The target was the damage-inducible protein CinA from Actinomycetaceae, or possibly a single domain of it. The site addressed by the binder, a nanobody, consisted mainly of helical surface and neighbouring loops. All structures and binding effects described here were predicted by computation, and none was observed in an experiment.

Target sequence: MSCEEVSCAELINLLEAHKKTIAVAESLTGGLLAAAFVEVPGASHVFRGGVCTYATDTKHSVLGVSERRLAATGPVDPEVAKQMAMGVRSLMDSDFALSTTGVAGPGPSDGHPAGTVFVACAWNGGSTSRQLNLSGERDQVRAGAVCGALALLSDLLKTELLASAR

Starting nanobody: QVQLVESGGALVQPGGSLRLSCAASGFTFSTYAMRWYRQAPGKEREWVAGIVPREGDTSYEDSVEGRFTISRDDARNTVYLQMNSLKPEDTAVYYCAAVDVETGRYEPSYWGQGTQVTVSS

Structure prediction before any mutation:
């Protein structure tokens, strides 16, 4: 998996330099986000692990995502994404966590067109989410979701780690 | 035979109010979560509000929170959307959906055909 504008290796190096760890929670990306971290030599210094909560109910049973929220909105939702990230951060005892949930296609699901994706990050300062509206086939949407999650992390680390070091 | 029938859509001035209804039949309404969605011209369908069975907890999309109120009447098998302080951006076809929360999938099992809301001066 490659993202032309975001280097997972650079993110790992930044996390390691600040002695921070990361975990991931995945739905539509199905393990691709975890693989992007593991592919980088030295990932074990910062990457704690991840879960793929692909079936909607496992978002609750494994990560503690609110059943009430899932009933009200379904799994493709910015608050669900934030709760997935918060859940895996706790489960893996990491400093940062990323999550992905969305519609890879083909076709719409959960009241959303294919390409609707929420990515989220959780850390000790709180959580944030970002909506992506991706184009293309199922594989392209899943790959774009990984890149979008890494881009969210990159933007956050610039604020949370790099700004203070300058 | 399952039916969800929305009603109450109308043309209204900015700042006005409307109450939408969705009458349900053919399933055990009291055990389903109910949601409202909307689809504006040229846009994707989006979630607006949801209400869970039993406890009746509600959730709202950010742009409607404080203006819209979802409610349910299990005795009448009906879900409502009270829409206040309407804006031109609220113009859309509004759909109700029923979600069987016991399946663990949390996806709509049934959809209505929609009711048109138009907010224009």
């Amino acid at each position: 998996m490659s993202c032309e504008e975001v280097s997972c290796a650079e993110l790992i190096n930044l996390l390691e330099a600040h002695k921070k760890t990361i975990a991931v929670a995945e739905s539509l990306t199905g393990g691709l986000l975890a693989a992007a971290f593991v592919e980088v030599p030295g990932a074990s210094h910062v990457f704690r692990g991840g879960v793929c909560t692909y079936a909607t109910d496992t978002k609750h049973s494994v990560l503690g995502v609110s059943e009430r929220r899932l009933a009200a909105t379904g799994p493709v939702d910015p608050e669900v994404a934030k709760q997935m990230a918060m859940g895996v951060r706790s489960l893996m005892d990491s400093d940062f966590a990323l999550s992905t949930t969305g519609v890879a296609g083909p076709g719409p699901s959960d009241g959303h067109p294919a390409g609707t994706v929420f990515v989220a990050c959780a850390w000790n300062g709180g959580s944030t989410s970002r909506q992506l509206n991706l184009s293309g086939e199922r594989d392209q949407v899943r790959a774009g979701a990984v890149c979008g999650a890494l881009a969210l992390l990159s933007d956050l680390l610039k604020t949370e780690l790099l700004a203070s070091a300058r | 035979q399952v039916q969800l029938v929305e009603s109450g859509g109308a043309l209204v001035q900015p700042g006005g109010s409307l109450r939408l209804s969705c009458a349900a039949s053919g399933f055990t309404f009291s055990t389903y979560a109910m949601r409202w969605y909307r689809q504006a011209p040229g846009k994707e369908r989006e979630w607006v509000a949801g209400i869970v069975p039993r406890e009746g907890d509600t959730s709202y999309e950010d742009s409607v929170e404080g203006r819209f109120t979802i409610s349910r009447d299990d005795a009448r098998n009906t879900v409502y959307l009270q829409m206040n302080s309407l804006k031109p951006e609220d113009t859309a076809v509004y759909y109700c959906a029923a979600v069987d929360v016991e399946t663990g999938r949390y996806e709509p099992s049934y959809w209505g055909q929609g009711t048109q809301v138009t907010v224009s001066s």

Residues are numbered sequentially along each chain, with no antibody scheme applied. The site centred on the target's helical stretch from Glu67 to Thr73, flanked by Thr56 and Asp57 and by a loop around Asp110. At the start, the nanobody's CDR1 lay against the end of that stretch, CDR2 met the target's Arg68, and CDR3 reached from the target's Ala71 across to Thr56 and Asp57. Framework residues touched the helix end and the loop. A script chose the replacements, making each on the best design so far, here called the working design.

The first design, Asp57→Leu in the binder's CDR2, underperformed the starting nanobody in silico. The aspartate had formed a salt bridge with the target's Arg68, which leucine, though similar in size, could not supply. The variant could not be placed reliably on the target, so a greasy side chain in a polar spot was only a plausible explanation. The aspartate stayed.

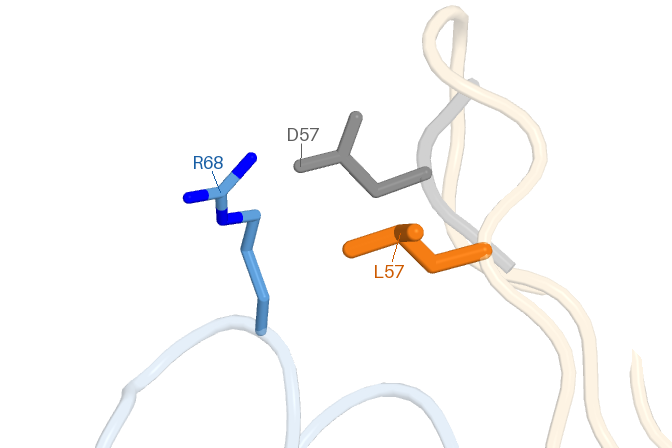
Binder Asp57→Leu beside target Arg68, with the old side chain in gray, the new one in orange and the target in blue. In every panel, a dashed line is a polar contact in that particular model; the text counts only contacts that most of the models share.

Arg35→Thr, in CDR1, was computed to be strongly unfavorable and was dropped. The arginine had hydrogen-bonded to the backbone of the target's Leu70, Ala71 and Ala72 while resting against Ala72 and Thr73. Carbonyls left exposed at the C-terminal end of a helix are natural partners for a guanidinium group. Threonine presumably lacked the reach and charge to take over, and no dependable complex emerged.

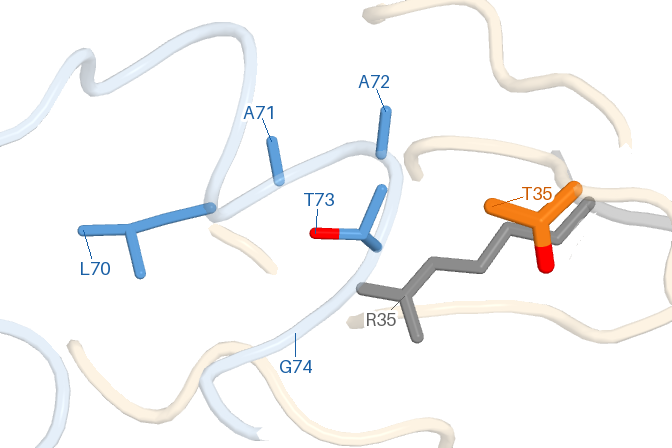
Binder Arg35→Thr with the target's Leu70 through Gly74.

Gly50→Lys, in CDR2, gave a far poorer predicted binder, and the glycine was retained. It had only grazed the target's Ala72, but a glycine can matter for the room it leaves. With the variant's binding mode uncertain, the likeliest reading was that lysine crowded the end of the target helix.

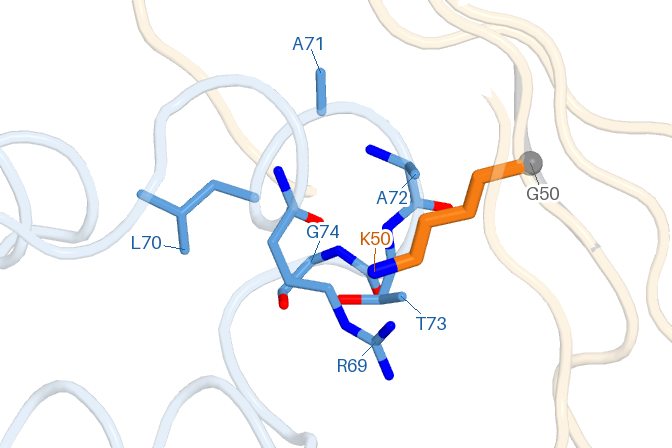
Binder Gly50→Lys, superimposed on the earlier design's pose, with the target's Arg69 through Gly74.

Asp57→Ser in the binder left predicted binding essentially unchanged, so the starting sequence remained the working design. Serine gave up the salt bridge but still lay against the target's Arg68. The charge pair therefore looked dispensable, and leucine's earlier penalty more likely reflected its hydrophobic bulk than the missing charge.

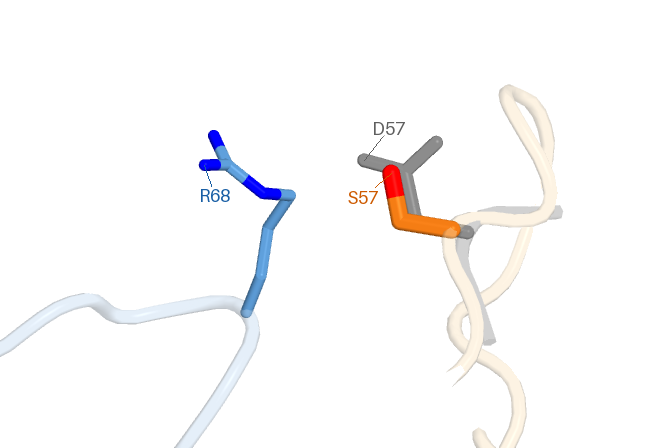
Binder Asp57→Ser beside target Arg68.

In CDR3, Tyr106→Ile was predicted to diminish binding sharply and was not kept. The tyrosine had spanned the target's Thr56, Leu70 and Ala71, linking separate parts of the site. A shorter, β-branched side chain probably could not cover the same surface as the flat ring, although the variant gave no trustworthy pose to confirm this.

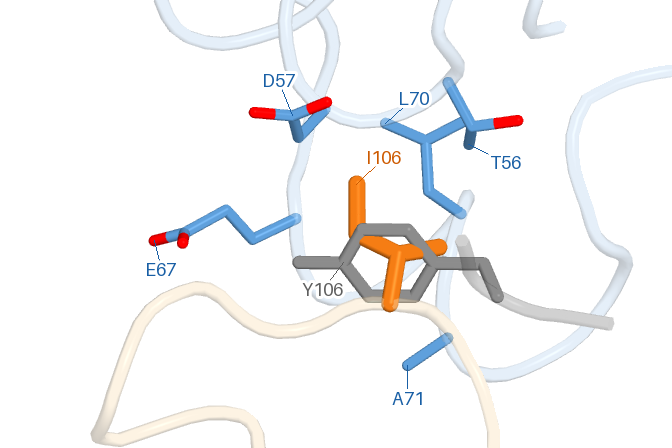
Binder Tyr106→Ile among target Thr56, Asp57, Glu67, Leu70 and Ala71.

Gly104→Arg, also in CDR3, outperformed the starting nanobody in silico. The glycine had made a main-chain hydrogen bond with the backbone of the target's Asp57, whereas the arginine packed against that residue. A long, positive side chain next to an acidic one plausibly added both buried surface and electrostatic attraction, though no salt bridge was evident at this stage. This became the working design.

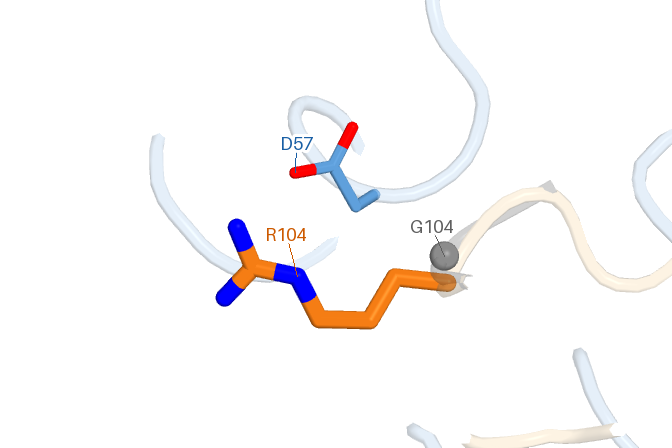
Binder Gly104→Arg beside target Asp57.

The next design combined Arg54→Glu in CDR2 with Arg105→Asp in CDR3, and the pair was computed to be favorable. Binder Arg54 had held no consistent contact, while Glu54 just brushed the target's Arg68. Binder position 105, whose initial backbone hydrogen bond had already faded, skimmed the target's Thr56 both before and after. Such light contacts did not explain the gain, and neither replacement could be credited alone. Both were carried forward.

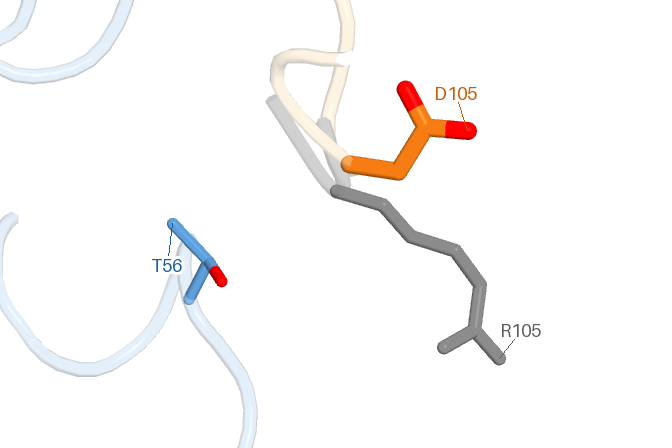
Binder Arg105→Asp beside target Thr56.

Glu102→Arg, in CDR3, underperformed the working design in silico and was set aside. Neither side chain engaged the target consistently, so the contacts offered no explanation. The charge reversal may have acted indirectly, through the loop's conformation or its overall electrostatics.

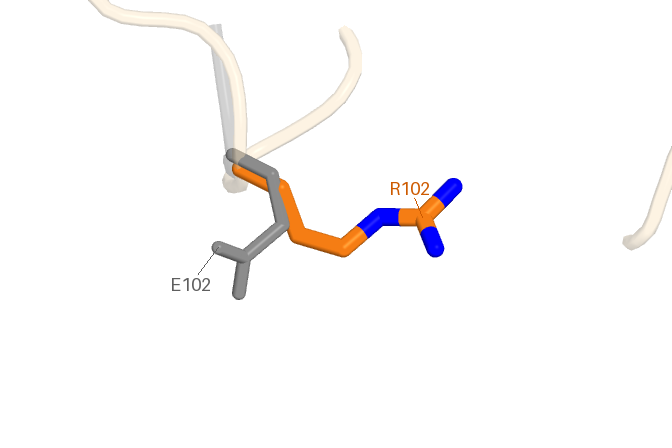
Binder Glu102→Arg, with no target residue near enough to be drawn.

At the adjacent position, Val101→Pro was predicted to boost binding. By then the valine was making only glancing contact with the target's Glu67, Arg68 and Ala71, whereas proline settled against Ala71. Its compact ring suited the small methyl group there, and its restricted backbone may also have steadied CDR3. Proline joined the working design.

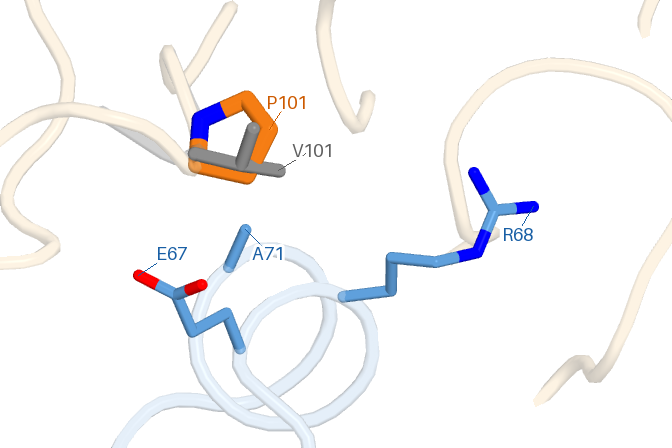
Binder Val101→Pro with target Glu67, Arg68 and Ala71.

Pro53→Val, in CDR2, produced a much poorer predicted binder and was discarded. The proline had packed against the target's Arg68 and hydrogen-bonded to it through the binder's backbone, but valine scarcely reached it. Further away, binder Pro101 lost its packing against target Ala71, while binder Arg104 gained a main-chain hydrogen bond with target Asp57. These distant changes suggested that Pro53 shaped CDR2 in a way that influenced how the whole nanobody sat.

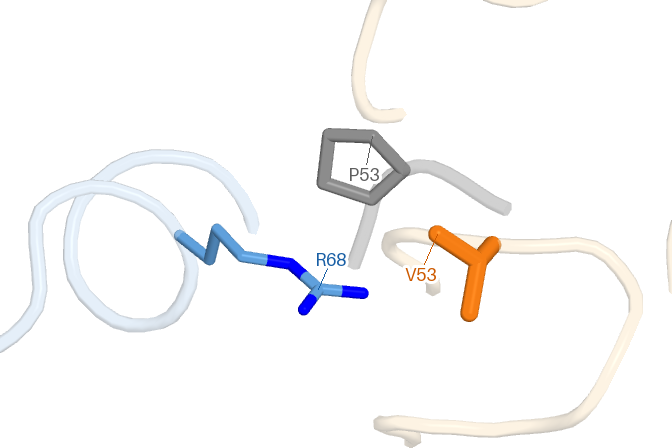
Binder Pro53→Val beside target Arg68.

Val52→Thr, one residue earlier, was computed to be favorable and was adopted. Threonine has nearly the shape of valine, with a hydroxyl in place of a methyl, and it kept the packing against the target's Arg68. Around it, binder Glu55 gained both packing and a salt bridge with Arg68, binder Pro53 lost its backbone hydrogen bond to that arginine, and binder Glu107 again came near the like-charged target Asp110. The benefit may have come from a more polar setting for Arg68 that outweighed those costs.

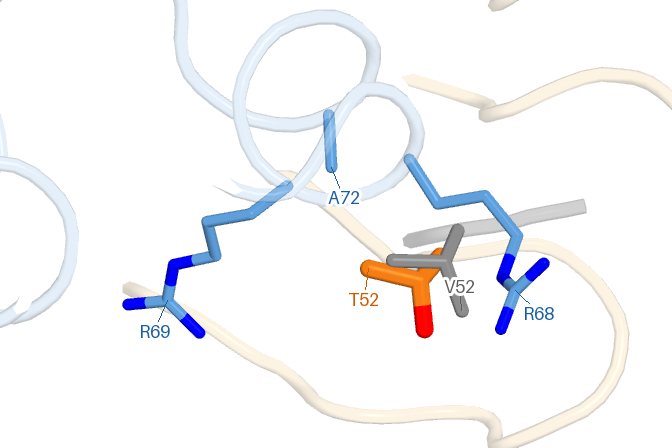
Binder Val52→Thr with target Arg68, Arg69 and Ala72.

In CDR1, Ala33→Ser was predicted to diminish binding greatly, so alanine stayed. It had nestled against the target's Ala71 and Ala72, and serine held only Ala71. The binder's Pro53 and Glu55 stopped packing against target Arg68, its framework contacts shifted along the loop around target Gly111, and its Arg104 gained a main-chain hydrogen bond with target Asp57. A hydroxyl was probably hard to accommodate in this snug, nonpolar spot, and small as it was, it appeared to disturb the wider interface.

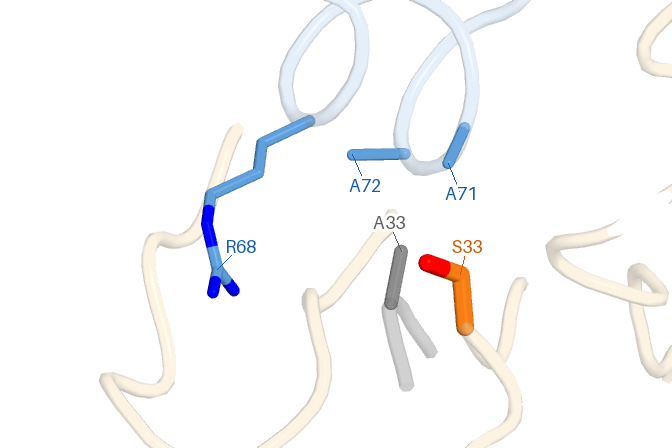
Binder Ala33→Ser with target Arg68, Ala71 and Ala72.

Glu54→Arg, which restored the original CDR2 residue, was computed to be about neutral, and the working design kept glutamate. Where Glu54 had lightly touched the target's Arg68, the arginine packed against it, at the price of bringing like charges together. The two effects may have cancelled. This hinted that binder Asp105 had mattered more in the earlier pair, though the surrounding sequence had changed since then.

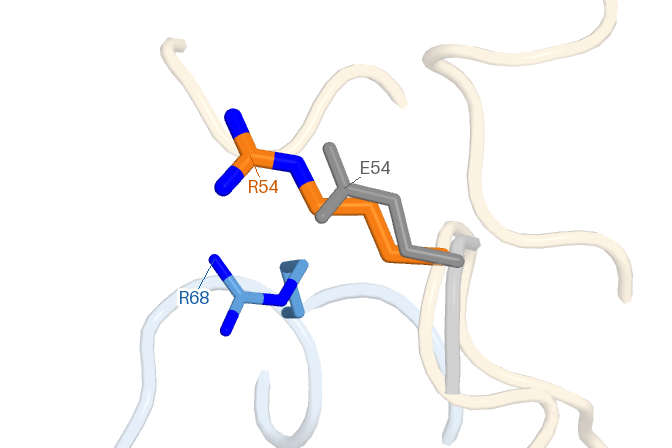
Binder Glu54→Arg beside target Arg68.

A design pairing Ala33→Asp in CDR1 with Glu55→Leu in CDR2 underperformed by a wide margin in silico, and neither replacement was kept. It put a carboxylate where alanine had met the target's Ala71 and Ala72, and it removed the acid that had formed a salt bridge with the target's Arg68. No convincing bound arrangement was found. The serine result made position 33 a reasonable suspect, since burying a charge generally costs more than burying a hydroxyl, but the two effects could not be separated.

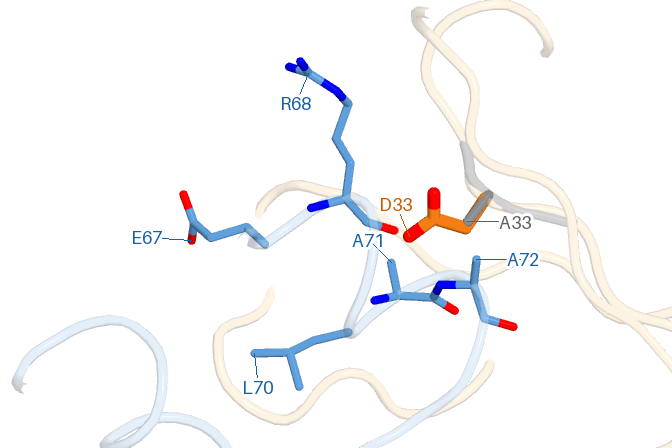
Binder Ala33→Asp, superimposed on the earlier design's pose, with target Glu67, Arg68, Leu70, Ala71 and Ala72.

The CDR3 reversion Pro101→Val gave a poorer predicted binder. In the working design, proline lay against the target's Glu67, Arg68 and Ala71. Valine kept the latter two but lost Glu67, and binder Glu55 no longer packed against Arg68. With the comparison now made in both directions, proline appeared to fit this face of the helix better, and it was retained.

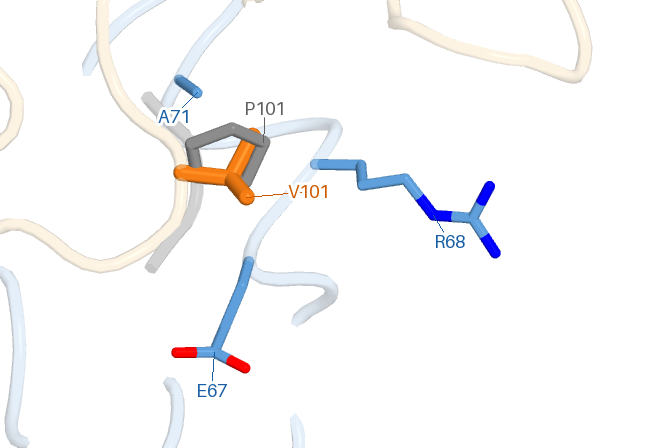
Binder Pro101→Val with target Glu67, Arg68 and Ala71.

Gly50→Pro together with Thr58→Val, both in CDR2, was computed to be highly unfavorable and was not adopted. Binder position 58 stayed at the fringe of the target's Arg69 either way. Proline pressed against the target's Ala72 and Thr73, where glycine had hardly made contact. Meanwhile, binder Arg35 lost its hydrogen bond to the target's Leu70 backbone, and binder Trp47 lost both its bond to the Ala72 backbone and its packing against Thr73. New contacts with target Asp110, including a salt bridge from binder Arg35 and a hydrogen bond from binder Tyr37, did not compensate. Crowding at position 50 would fit both this and the lysine result, although the valine could have contributed.

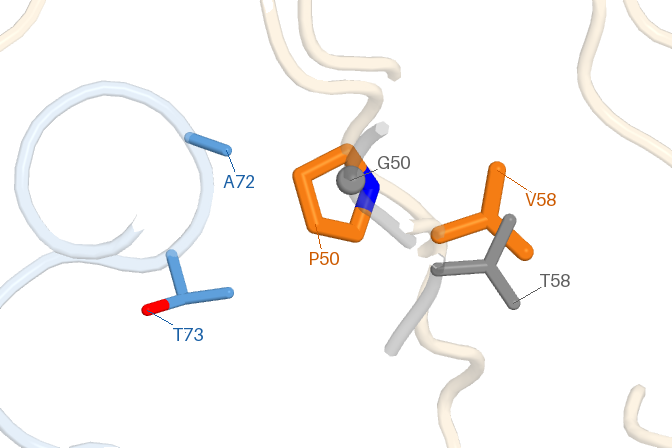
Binder Gly50→Pro and Thr58→Val with target Ala72 and Thr73.

The best design overall carried Val52→Thr, Arg54→Glu, Val101→Pro, Gly104→Arg and Arg105→Asp. It was a far better predicted binder than the starting nanobody, and its interface was modelled with confidence.

Final nanobody: QVQLVESGGALVQPGGSLRLSCAASGFTFSTYAMRWYRQAPGKEREWVAGITPEEGDTSYEDSVEGRFTISRDDARNTVYLQMNSLKPEDTAVYYCAAVDPETRDYEPSYWGQGTQVTVSS

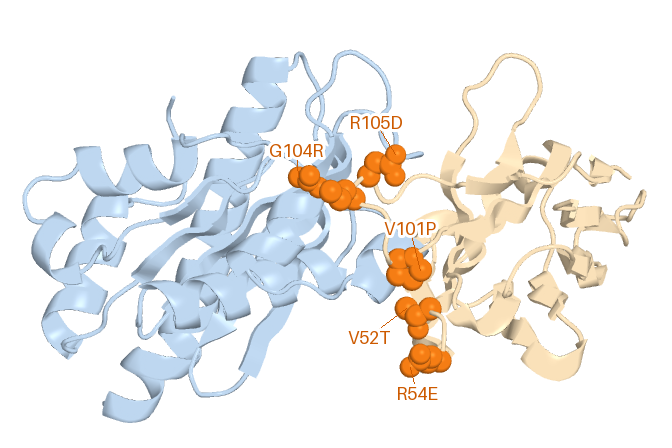
The whole final complex, with the target in pale blue, the binder in pale orange and the side chains that differ from the start as orange spheres.

Taken together, the predictions favored a binder that fitted closely around the end of the target helix at Leu70, Ala71 and Ala72. On the binder, that meant arginine at 35 to hydrogen-bond to the backbone, a small nonpolar alanine at 33, and glycine at 50 to leave room, supported by the untested framework residue Trp47. In CDR3 they favored proline at 101 against the helix and arginine at 104, which in the final model formed a salt bridge with the target's Asp57. They also favored keeping the broad ring of Tyr106, which stretched from the target's Thr56 to Ala71 and hydrogen-bonded to Glu67.

Around the target's Arg68, the preferred binder arrangement was threonine at 52 and proline at 53, with Glu55 supplying a countercharge whose importance was never tested alone. Binder position 54 accepted either charge, and 57 accepted aspartate or serine. The predictions argued against leucine at 57, arginine at 102, added bulk at 50, polar groups at 33, and trading Arg35, Pro53 or Tyr106 for a β-branched side chain.